Tuning an antibody against a bacterial ArsR family regulator

The target is a bacterial transcriptional regulator of the ArsR family. The antibody's site on it covers two charged loops and the helices and strands beside them.

Target sequence: MEERRLDLVAELLRALGHPLRLKILDFLREEERCVCEIIPAVGAEQSVVSKHLAVLRQAGVLEARKEGLRVLYRIRDPAILDLYDLAQDFVARRLGELAELAVGFQKPPKE

Starting antibody Fv, heavy and light variable domains: VH: QVQLQESGPGLVKPSETLSLTCTVSGFPVSEANWHWVRQAPGKGLEWLGVILLDGATRYNTPFTSRLTISVDTSKNQFSLKLSSVTAADTAVYYCARGLNYYLDHWGQGTLVTVSS VL: EIVLTQSPDFQSVTPKEKVTITCRASQSVNKYLHWYQQKPDQSPKLLIKHATTLESGIPSRFSGSGSGTDFTLTINSLEAEDAATYYCQQTYSKTKTFGQGTKLEIK

In silico complex, binder last:
């Protein structure tokens, strides 16, 4: 049971571990969107976007529904955005630390 | 820290256009979704619409023909225009930041009265 | 359009009591349901996001539960400062909607 839970968490994190998939999440932050809107928003070829949508759907991050001839995607549980935002906060703090170290090595020339 | 502040005329004549601006500080207006919500005196909250990150707008059904929401990134502001107002449009108007589907920051609100 | 119906419209409560407010959606909104508090002459304030998640800085006596169509805001051990009007909001559809509000007063 505990090992299975770790595998599921790892699978979820792996599904989020791609810049294009994170772009898809960003586009879906307010409402569901059709594939026709997602493709131009993330700026990649249709077949590439479709593969990433499948990865996110199979991991339970996205769900899809048909509306006529269109396929609409939405975030299944919006709590995933809180996880993504925490990761962004972590990266932002780390970049701030690296910027402070770089400034310390590069003293301005005396004039 | 993120702060929102509504501004605009407090009195508007019937049939004219209500125009409000929300000034955003501490956060780039280009990086969130921005909502307008109103509240008539003694009444509940009424969602008016949103402008999304990609510039798309969504308006509540009764307002689709009268409402325009726009963004000015150079001033870090977004705006509301509501045309052809009547006394029924008298309300406190709030701007709000939409992040992850909920409204986490609100302006203080500004009362707009529609009267001759 | 998704209609949110709150119960009760109004409740007079004694400090230290447990208060329950419900919000019923006309169709499923999954977990796209949020709760706001509005004190007299103030802007609304986010309390609960995504049905169950407490917003930062909100006292732990507030909690939310539910998914789909039936949602509950609970205040354990009510305090006098909790006198306010409470609104639920759904953001599942493109057209966002609020419940009609529940006003809590202190006896």
């Amino acid at each position: 049971m505990e090992e299975r839970r770790l595998d599921l968490v790892a699978e979820l994190l792996r599904a989020l571990g791609h810049p294009l998939r994170l772009k898809i999440l960003d586009f879906l932050r307010e409402e569901e969107r059709c594939v026709c809107e997602i493709i131009p928003a993330v700026g990649a070829e249709q077949s590439v976007v479709s593969k990433h949508l499948a990865v996110l759907r199979q991991a339970g991050v996205l769900e899809a529904r048909k509306e006529g001839l269109r396929v609409l995607y939405r975030i299944r549980d919006p709590a995933i955005l809180d996880l993504y935002d925490l990761a962004q906060d972590f990266v932002a703090r780390r970049l701030g630390e690296l910027a402070e170290l770089a400034v310390g090595f590069q003293k301005p020339p005396k004039e | 820290q993120v702060q929102l502040q509504e501004s605009g005329p407090g009195l508007v004549k019937p049939s004219e256009t209500l125009s409000l601006t929300c000034t955003v500080s501490g956060f780039p207006v280009s990086e969130a979704n921005w909502h307008w919500v109103r509240q008539a005196p003694g009444k509940g909250l009424e969602w008016l619409g949103v402008i999304l990150l990609d510039g798309a707008t969504r308006y509540n059904t009764p307002f689709t023909s009268r409402l325009t929401i726009s963004v000015d990134t150079s001033k870090n502001q977004f705006s509301l225009k509501l045309s052809s107002v009547t006394a029924a449009d008298t309300a406190v108007y709030y701007c709000a930041r939409g992040l992850n589907y909920y409204l986490d920051h609100w302006g203080q609100g500004t009362l707009v009265t529609v009267s001759s | 359009e998704i209609v949110l119906t709150q119960s009760p419209d109004f409740q007079s409560v004694t400090p230290k009591e447990k208060v329950t407010i419900t919000c019923r959606a006309s169709q499923s909104v999954n977990k796209y349901l949020h709760w706001y508090q509005q004190k007299p002459d103030q802007s609304p304030k986010l309390l609960i996001k995504h049905a169950t998640t407490l917003e930062s800085g909100i006292p732990s006596r507030f909690s939310g539960s539910g998914s789909g169509t039936d949602f509950t805001l609970t205040i354990n051990s009510l305090e006098a400062e909790d006198a306010a009007t409470y609104y639920c909001q759904q953001t599942y559809s493109k057209t966002k909607t609020f419940g009609q509000g529940t006003k809590l007063e202190i006896k």

All the structures and binding effects described here are computed predictions, and none is a measurement. Residues are numbered sequentially along each chain, not by an antibody scheme, and antibody residues are marked heavy or light.

In the starting model, the heavy chain gathers around the target loop from Arg29 to Arg33, whose middle is acidic, and also reaches Leu81 and Asp85 on a target helix. The light chain mostly follows the target from Arg74 to Pro78. Each mutant is built on, and compared with, the best design so far, called the current lead.

1. Heavy p.Tyr102Asn is predicted to be harmless but brings no gain. The tyrosine, in CDR-H3, only grazes target Asp82, and asparagine finds no lasting contact. Nearby, heavy Leu99 engages target Arg29 and heavy Tyr101 settles against target Leu28. The lost ring seems dispensable, and the starting design remains the current lead.

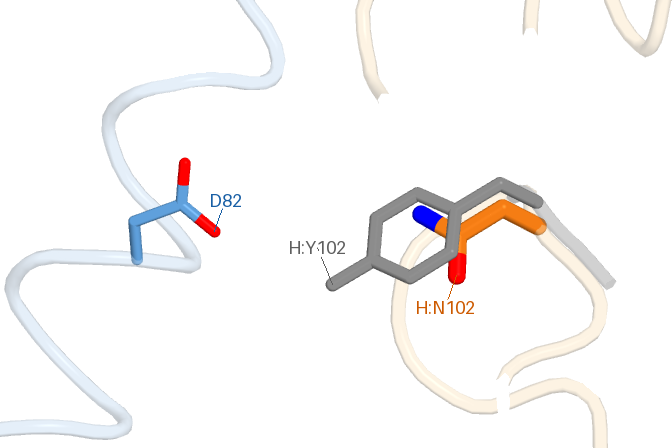
Heavy p.Tyr102Asn beside target Asp82, with the old side chain in gray, the new one in orange and the target in blue. Only one of the repeated predictions is pictured each time, with dashes for its possible hydrogen bonds; a bond that most other predictions lack is treated as absent in the text.

2. Heavy p.Asn100Tyr + light p.Tyr92Glu ranks far worse and is dropped. In the current lead, heavy Asn100 in CDR-H3 hydrogen-bonds to target Arg29 and Asp85 and rests on Leu81, tying the loop to the helix. Light Tyr92 in CDR-L3 lies against target Arg74. The mutant cannot be placed reliably on the target, so its contacts are unknown, and either swap or both could be responsible.

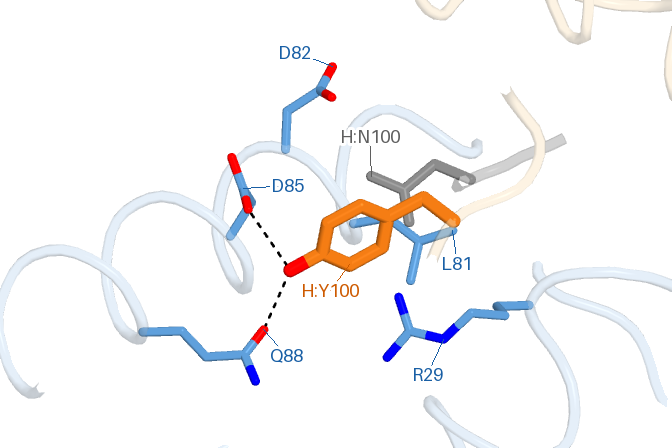
Heavy p.Asn100Tyr with target Arg29, Leu81, Asp82, Asp85 and Gln88.

3. With heavy p.Tyr101Asp, predicted affinity falls steeply. This CDR-H3 tyrosine hydrogen-bonds to the backbone of target Leu28 and nestles against Arg29, Glu30, Glu31 and Leu81. No trustworthy binding arrangement emerges for the mutant. Aspartate plausibly costs twice, removing a broad ring and bringing negative charge to an acidic loop. Tyrosine stays.

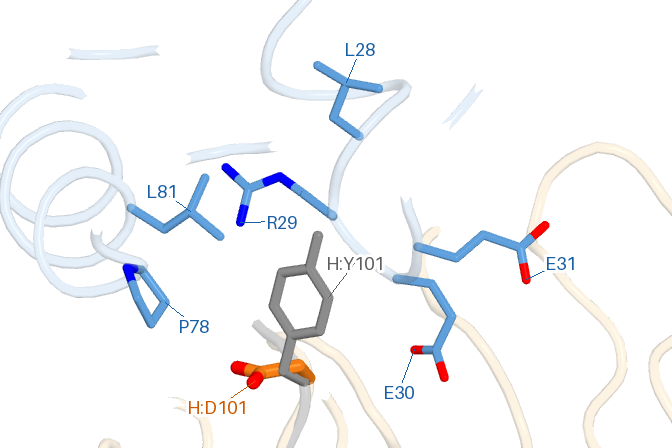
Heavy p.Tyr101Asp, laid onto the earlier design's pose, with target Leu28 to Glu31, Pro78 and Leu81.

4. Light p.Tyr92Trp scores level with the current lead and is not adopted. Like tyrosine, tryptophan leans on target Arg74 and hydrogen-bonds to it through its own backbone, although light Asn30 loses its bond to the backbone of target Arg76. Aromatic rings often sit well against arginine, and either one appears to serve.

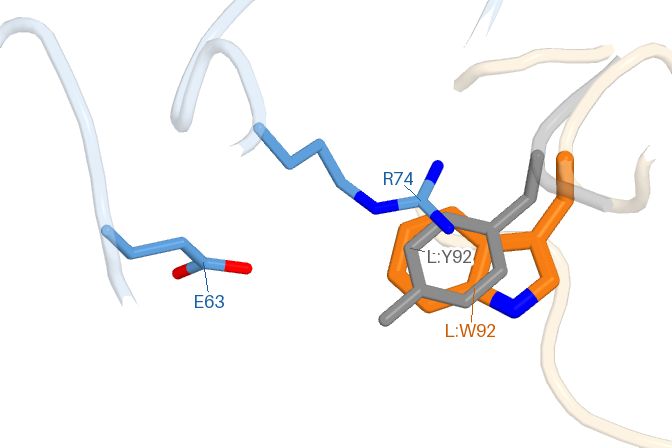
Light p.Tyr92Trp near target Glu63 and Arg74.

5. Heavy p.Leu53Arg + light p.Lys31Asn is predicted to bind better and becomes the current lead. In CDR-H2, a leucine that merely brushes target Asp26 gives way to an arginine that forms a salt bridge with Glu30. In CDR-L1, lysine's salt bridge to target Asp77 and contact with Pro78 are exchanged for an asparagine that sits against Asp77 and hydrogen-bonds to it. Light Asn30 also gains a bond to target Glu63, while heavy Asn33 and His35 lose theirs to target Glu30. This mutant alone cannot divide the credit between its swaps.

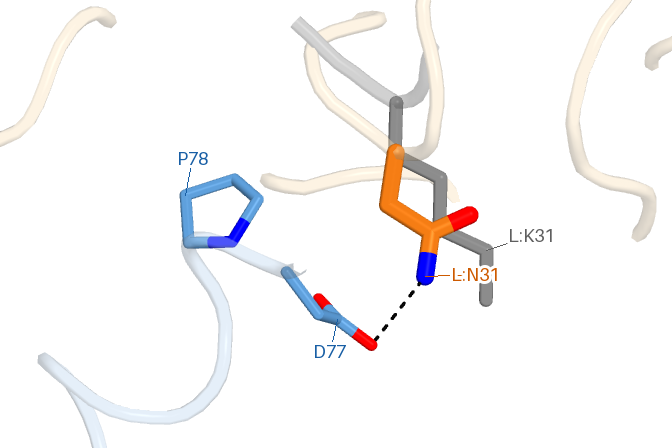
Light p.Lys31Asn with target Asp77 and Pro78.

6. Light p.Asn30His is predicted to be harmful. The CDR-L1 asparagine hydrogen-bonds to target Glu63 and the backbone of Arg76, whereas histidine hardly reaches Glu63. The heavy chain rearranges too, with heavy Arg53 moving its salt bridge from target Glu30 to Asp26. The compact amide probably fits this spot better than a ring does, and it is retained.

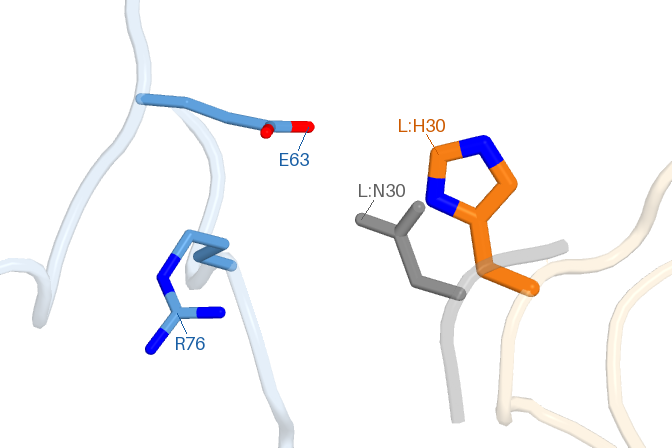
Light p.Asn30His with target Glu63 and Arg76.

7. Light p.Leu33Phe ranks better and is carried forward. Neither side chain at this CDR-L1 position makes a sustained contact with the target, so the contacts do not explain the gain. The larger residue might brace the loop from within, but that is conjecture.

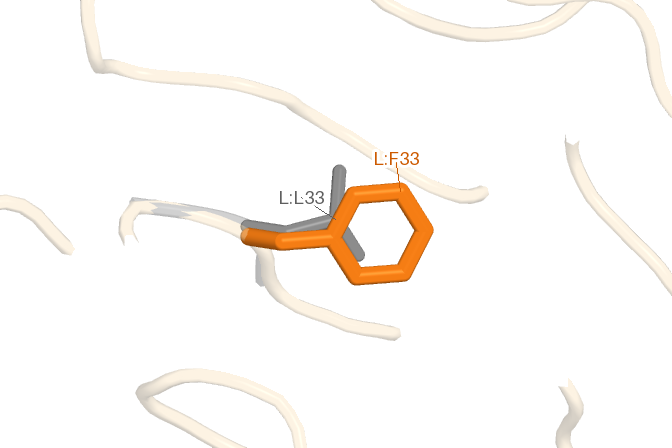
Light p.Leu33Phe, with no target residue close enough to be drawn.

8. Light p.Asn31Lys, which restores the starting residue, scores below the current lead. Asparagine's close, hydrogen-bonded fit with target Asp77 disappears, and lysine only skims Asp77 and Pro78. Light Asn30 also lets go of target Glu63, although heavy Tyr102 gains a bond to target Asp82. This isolates one swap from mutant 5 and supports keeping light Asn31. A well-placed neutral group can apparently suit an aspartate better than a long, flexible, positive one.

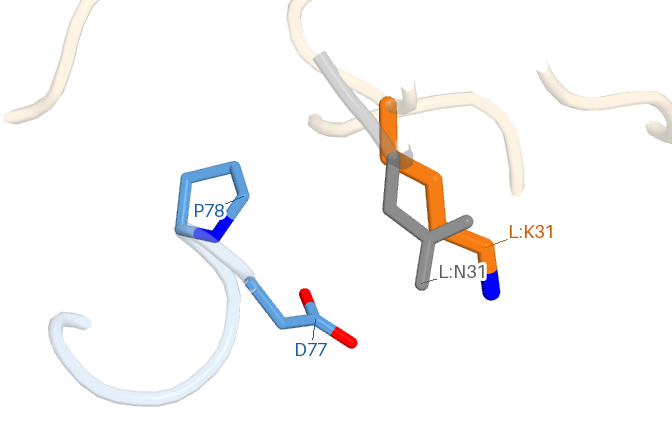
Light p.Asn31Lys beside target Asp77 and Pro78.

9. Predicted affinity rises with heavy p.Asn33Ser, which joins the current lead. The CDR-H1 asparagine is by now only in glancing contact with target Glu30, while serine fits snugly against it. Heavy Leu52 also closes on that glutamate, and heavy Arg53 adds a hydrogen bond to it from its backbone. A smaller side chain may let the target loop settle closer to CDR-H2.

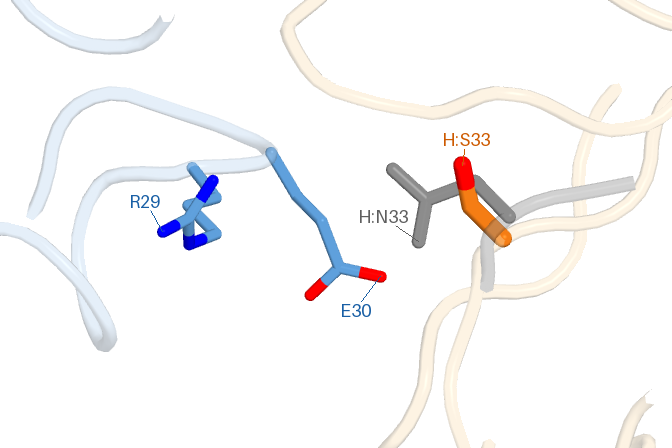
Heavy p.Asn33Ser with target Arg29 and Glu30.

10. Light p.Tyr92Lys is predicted to bind worse and is set aside. Lysine keeps both the backbone hydrogen bond and the packing with target Arg74, so no lost contact accounts for the result. Since tryptophan is tolerated here, a reasonable inference is that the arginine prefers an aromatic neighbor to another positive charge.

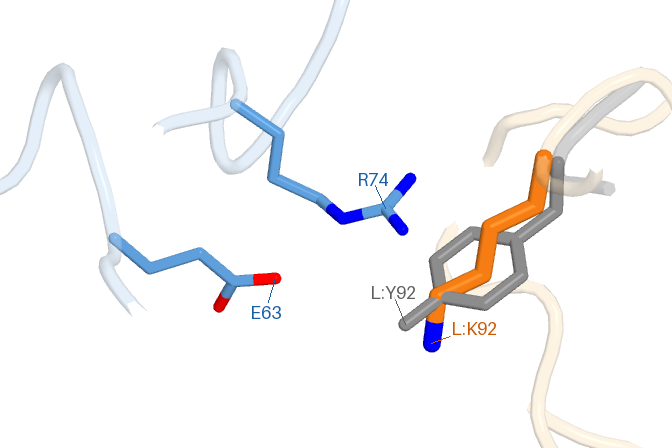
Light p.Tyr92Lys near target Glu63 and Arg74.

11. Heavy p.Arg53Tyr ranks worse, leaving the current lead unchanged. Arginine holds target Glu30 through a salt bridge and a backbone hydrogen bond, and also bonds to the backbone of target Asp26. Tyrosine still presses against Glu30 but makes none of these polar links, which suggests that bulk alone is not enough.

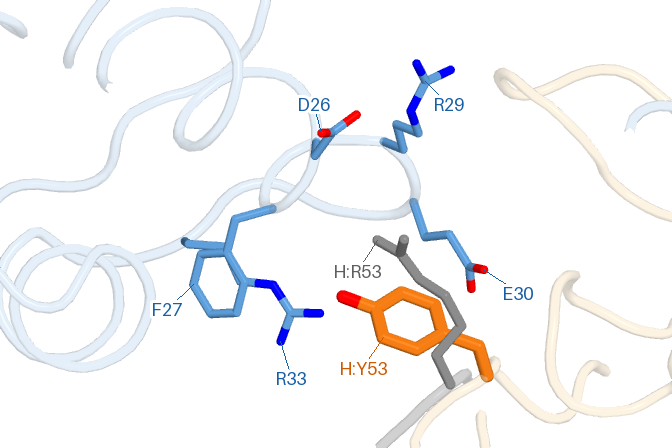
Heavy p.Arg53Tyr among target Asp26, Phe27, Arg29, Glu30 and Arg33.

12. Light p.His50Asp leaves predicted affinity about where it is. The CDR-L2 histidine covers target Pro78 and Ala79 and hydrogen-bonds to Asp82 and the Pro78 backbone. Aspartate keeps the packing, loses those bonds and puts a like charge near Asp82. That target residue, however, gains a salt bridge from light Lys49 and a hydrogen bond from heavy Tyr102, which may offset the cost. Histidine stays.

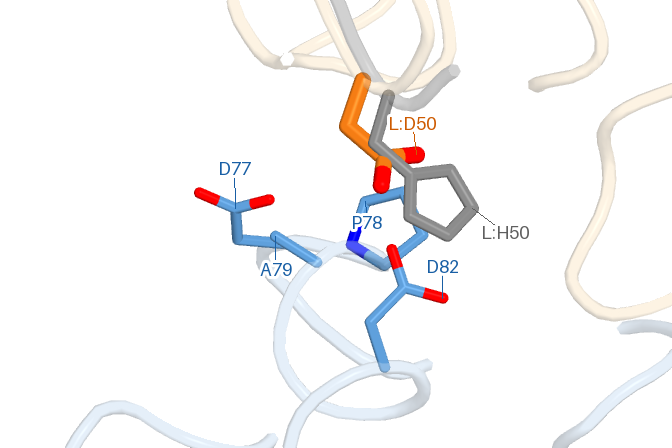
Light p.His50Asp with target Asp77, Pro78, Ala79 and Asp82.

13. Heavy p.Tyr101Ser scores below the current lead and is not kept. Tyrosine at this stage bonds to the backbones of target Leu28 and Glu31 while lying across the loop and Leu81. Serine makes only faint contact with target Arg29 and Glu30, and heavy Arg53 loses part of its hold as well. Both small replacements rank worse, pointing to the ring's importance, and the steeper drop with aspartate is consistent with an added charge penalty.

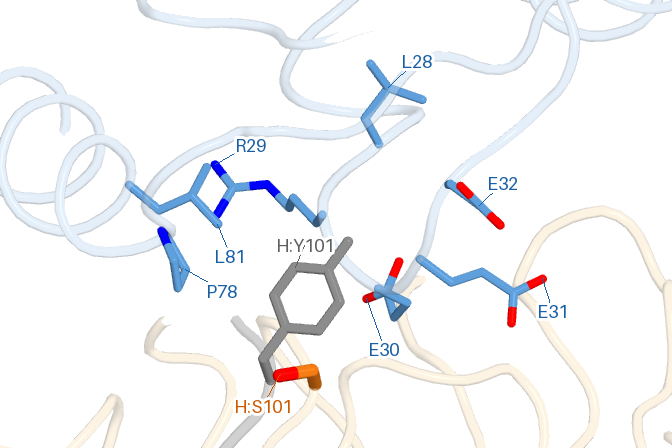
Heavy p.Tyr101Ser with target Leu28 to Glu32, Pro78 and Leu81.

14. Heavy p.Arg53Ser ranks about the same, so arginine remains. Serine gives up the salt bridge and the link to target Asp26, and heavy Ser33 slips off target Glu30. Yet the new serine hydrogen-bonds to Glu30 through both side chain and backbone. Read alongside the tyrosine mutant, this suggests that polar bonding to Glu30 matters more here than positive charge itself.

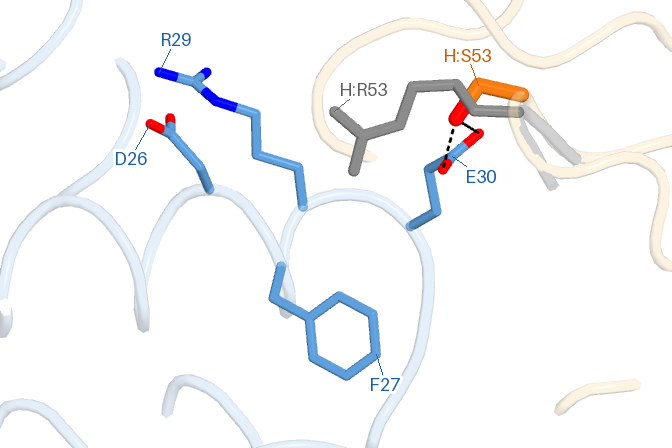
Heavy p.Arg53Ser among target Asp26, Phe27, Arg29 and Glu30.

15. Heavy p.Leu52Glu + light p.His50Tyr is predicted to be harmful, and neither swap is kept. The CDR-H2 leucine rests against target Glu30 and Glu31. Glutamate there gains a salt bridge with target Arg33 but puts its charge close to both acids. On the light chain, tyrosine lies over target Pro78, Ala79 and Asp82 without histidine's hydrogen bonds, while light Lys49 pairs with Asp82. Repulsion at the acidic loop is a plausible cause, though neither swap is tested alone.

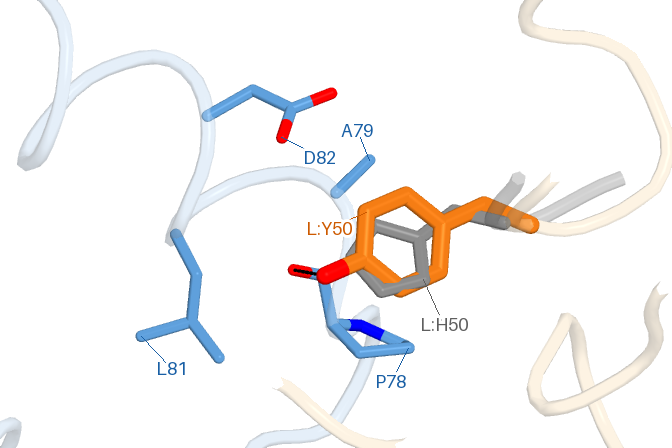
Light p.His50Tyr with target Pro78, Ala79, Leu81 and Asp82.

16. Heavy p.Leu52Met + heavy p.Asn100Leu is predicted to bind far worse, and the current lead stands. The modelled complex is too uncertain to show new contacts. A leucine side chain cannot reproduce the hydrogen bonds from heavy Asn100 to target Arg29 and Asp85, which may explain the drop, but the methionine could contribute too.

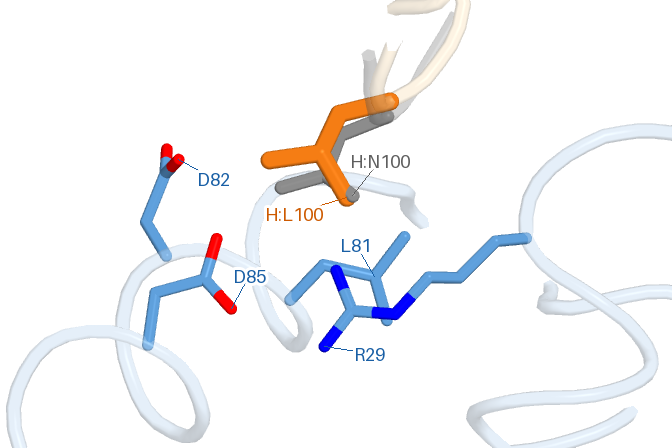
Heavy p.Asn100Leu with target Arg29, Leu81, Asp82 and Asp85.

The best design in the series is mutant 9, which carries heavy p.Asn33Ser + heavy p.Leu53Arg + light p.Lys31Asn + light p.Leu33Phe. It ranks far better than the start, and its interface is predicted with confidence.

Final sequence: VH: QVQLQESGPGLVKPSETLSLTCTVSGFPVSEASWHWVRQAPGKGLEWLGVILRDGATRYNTPFTSRLTISVDTSKNQFSLKLSSVTAADTAVYYCARGLNYYLDHWGQGTLVTVSS VL: EIVLTQSPDFQSVTPKEKVTITCRASQSVNNYFHWYQQKPDQSPKLLIKHATTLESGIPSRFSGSGSGTDFTLTINSLEAEDAATYYCQQTYSKTKTFGQGTKLEIK

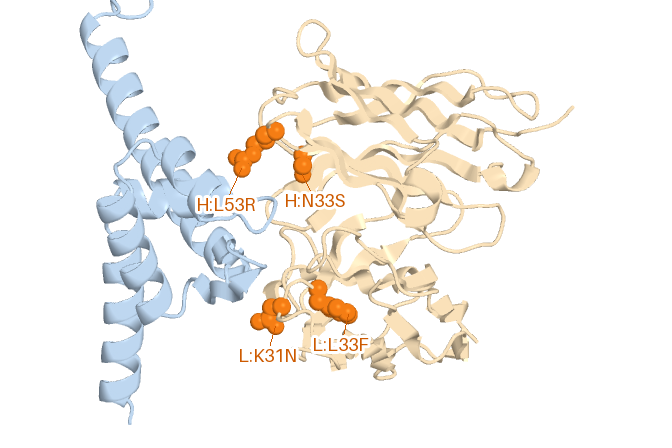
The whole final complex, with the target in pale blue, the antibody in pale orange and the side chains that differ from the start as orange spheres.

At the target's acidic loop, the predictions favor tyrosine at heavy 101, a small serine at heavy 33, and a residue at heavy 53 that bonds to target Glu30, either arginine or serine. Heavy Asp54 and Arg58 add modelled salt bridges to target Arg33 and Glu31, respectively, but are never varied. Heavy Leu52 and especially heavy Asn100 look worth preserving, although the evidence comes only from paired swaps.

Along the target's Glu63 and its Arg74 to Asp82 stretch, the predictions favor hydrogen-bonding asparagines at light 30 and 31 and an aromatic ring at light 92, with phenylalanine at light 33 out of direct contact. Light 50 and heavy 102 each tolerate some change. The rankings argue against shrinking heavy Tyr101, placing tyrosine at heavy 53 or histidine at light 30, using lysine at light 31 or 92 and, more tentatively, adding acids beside target Glu30 and Glu31.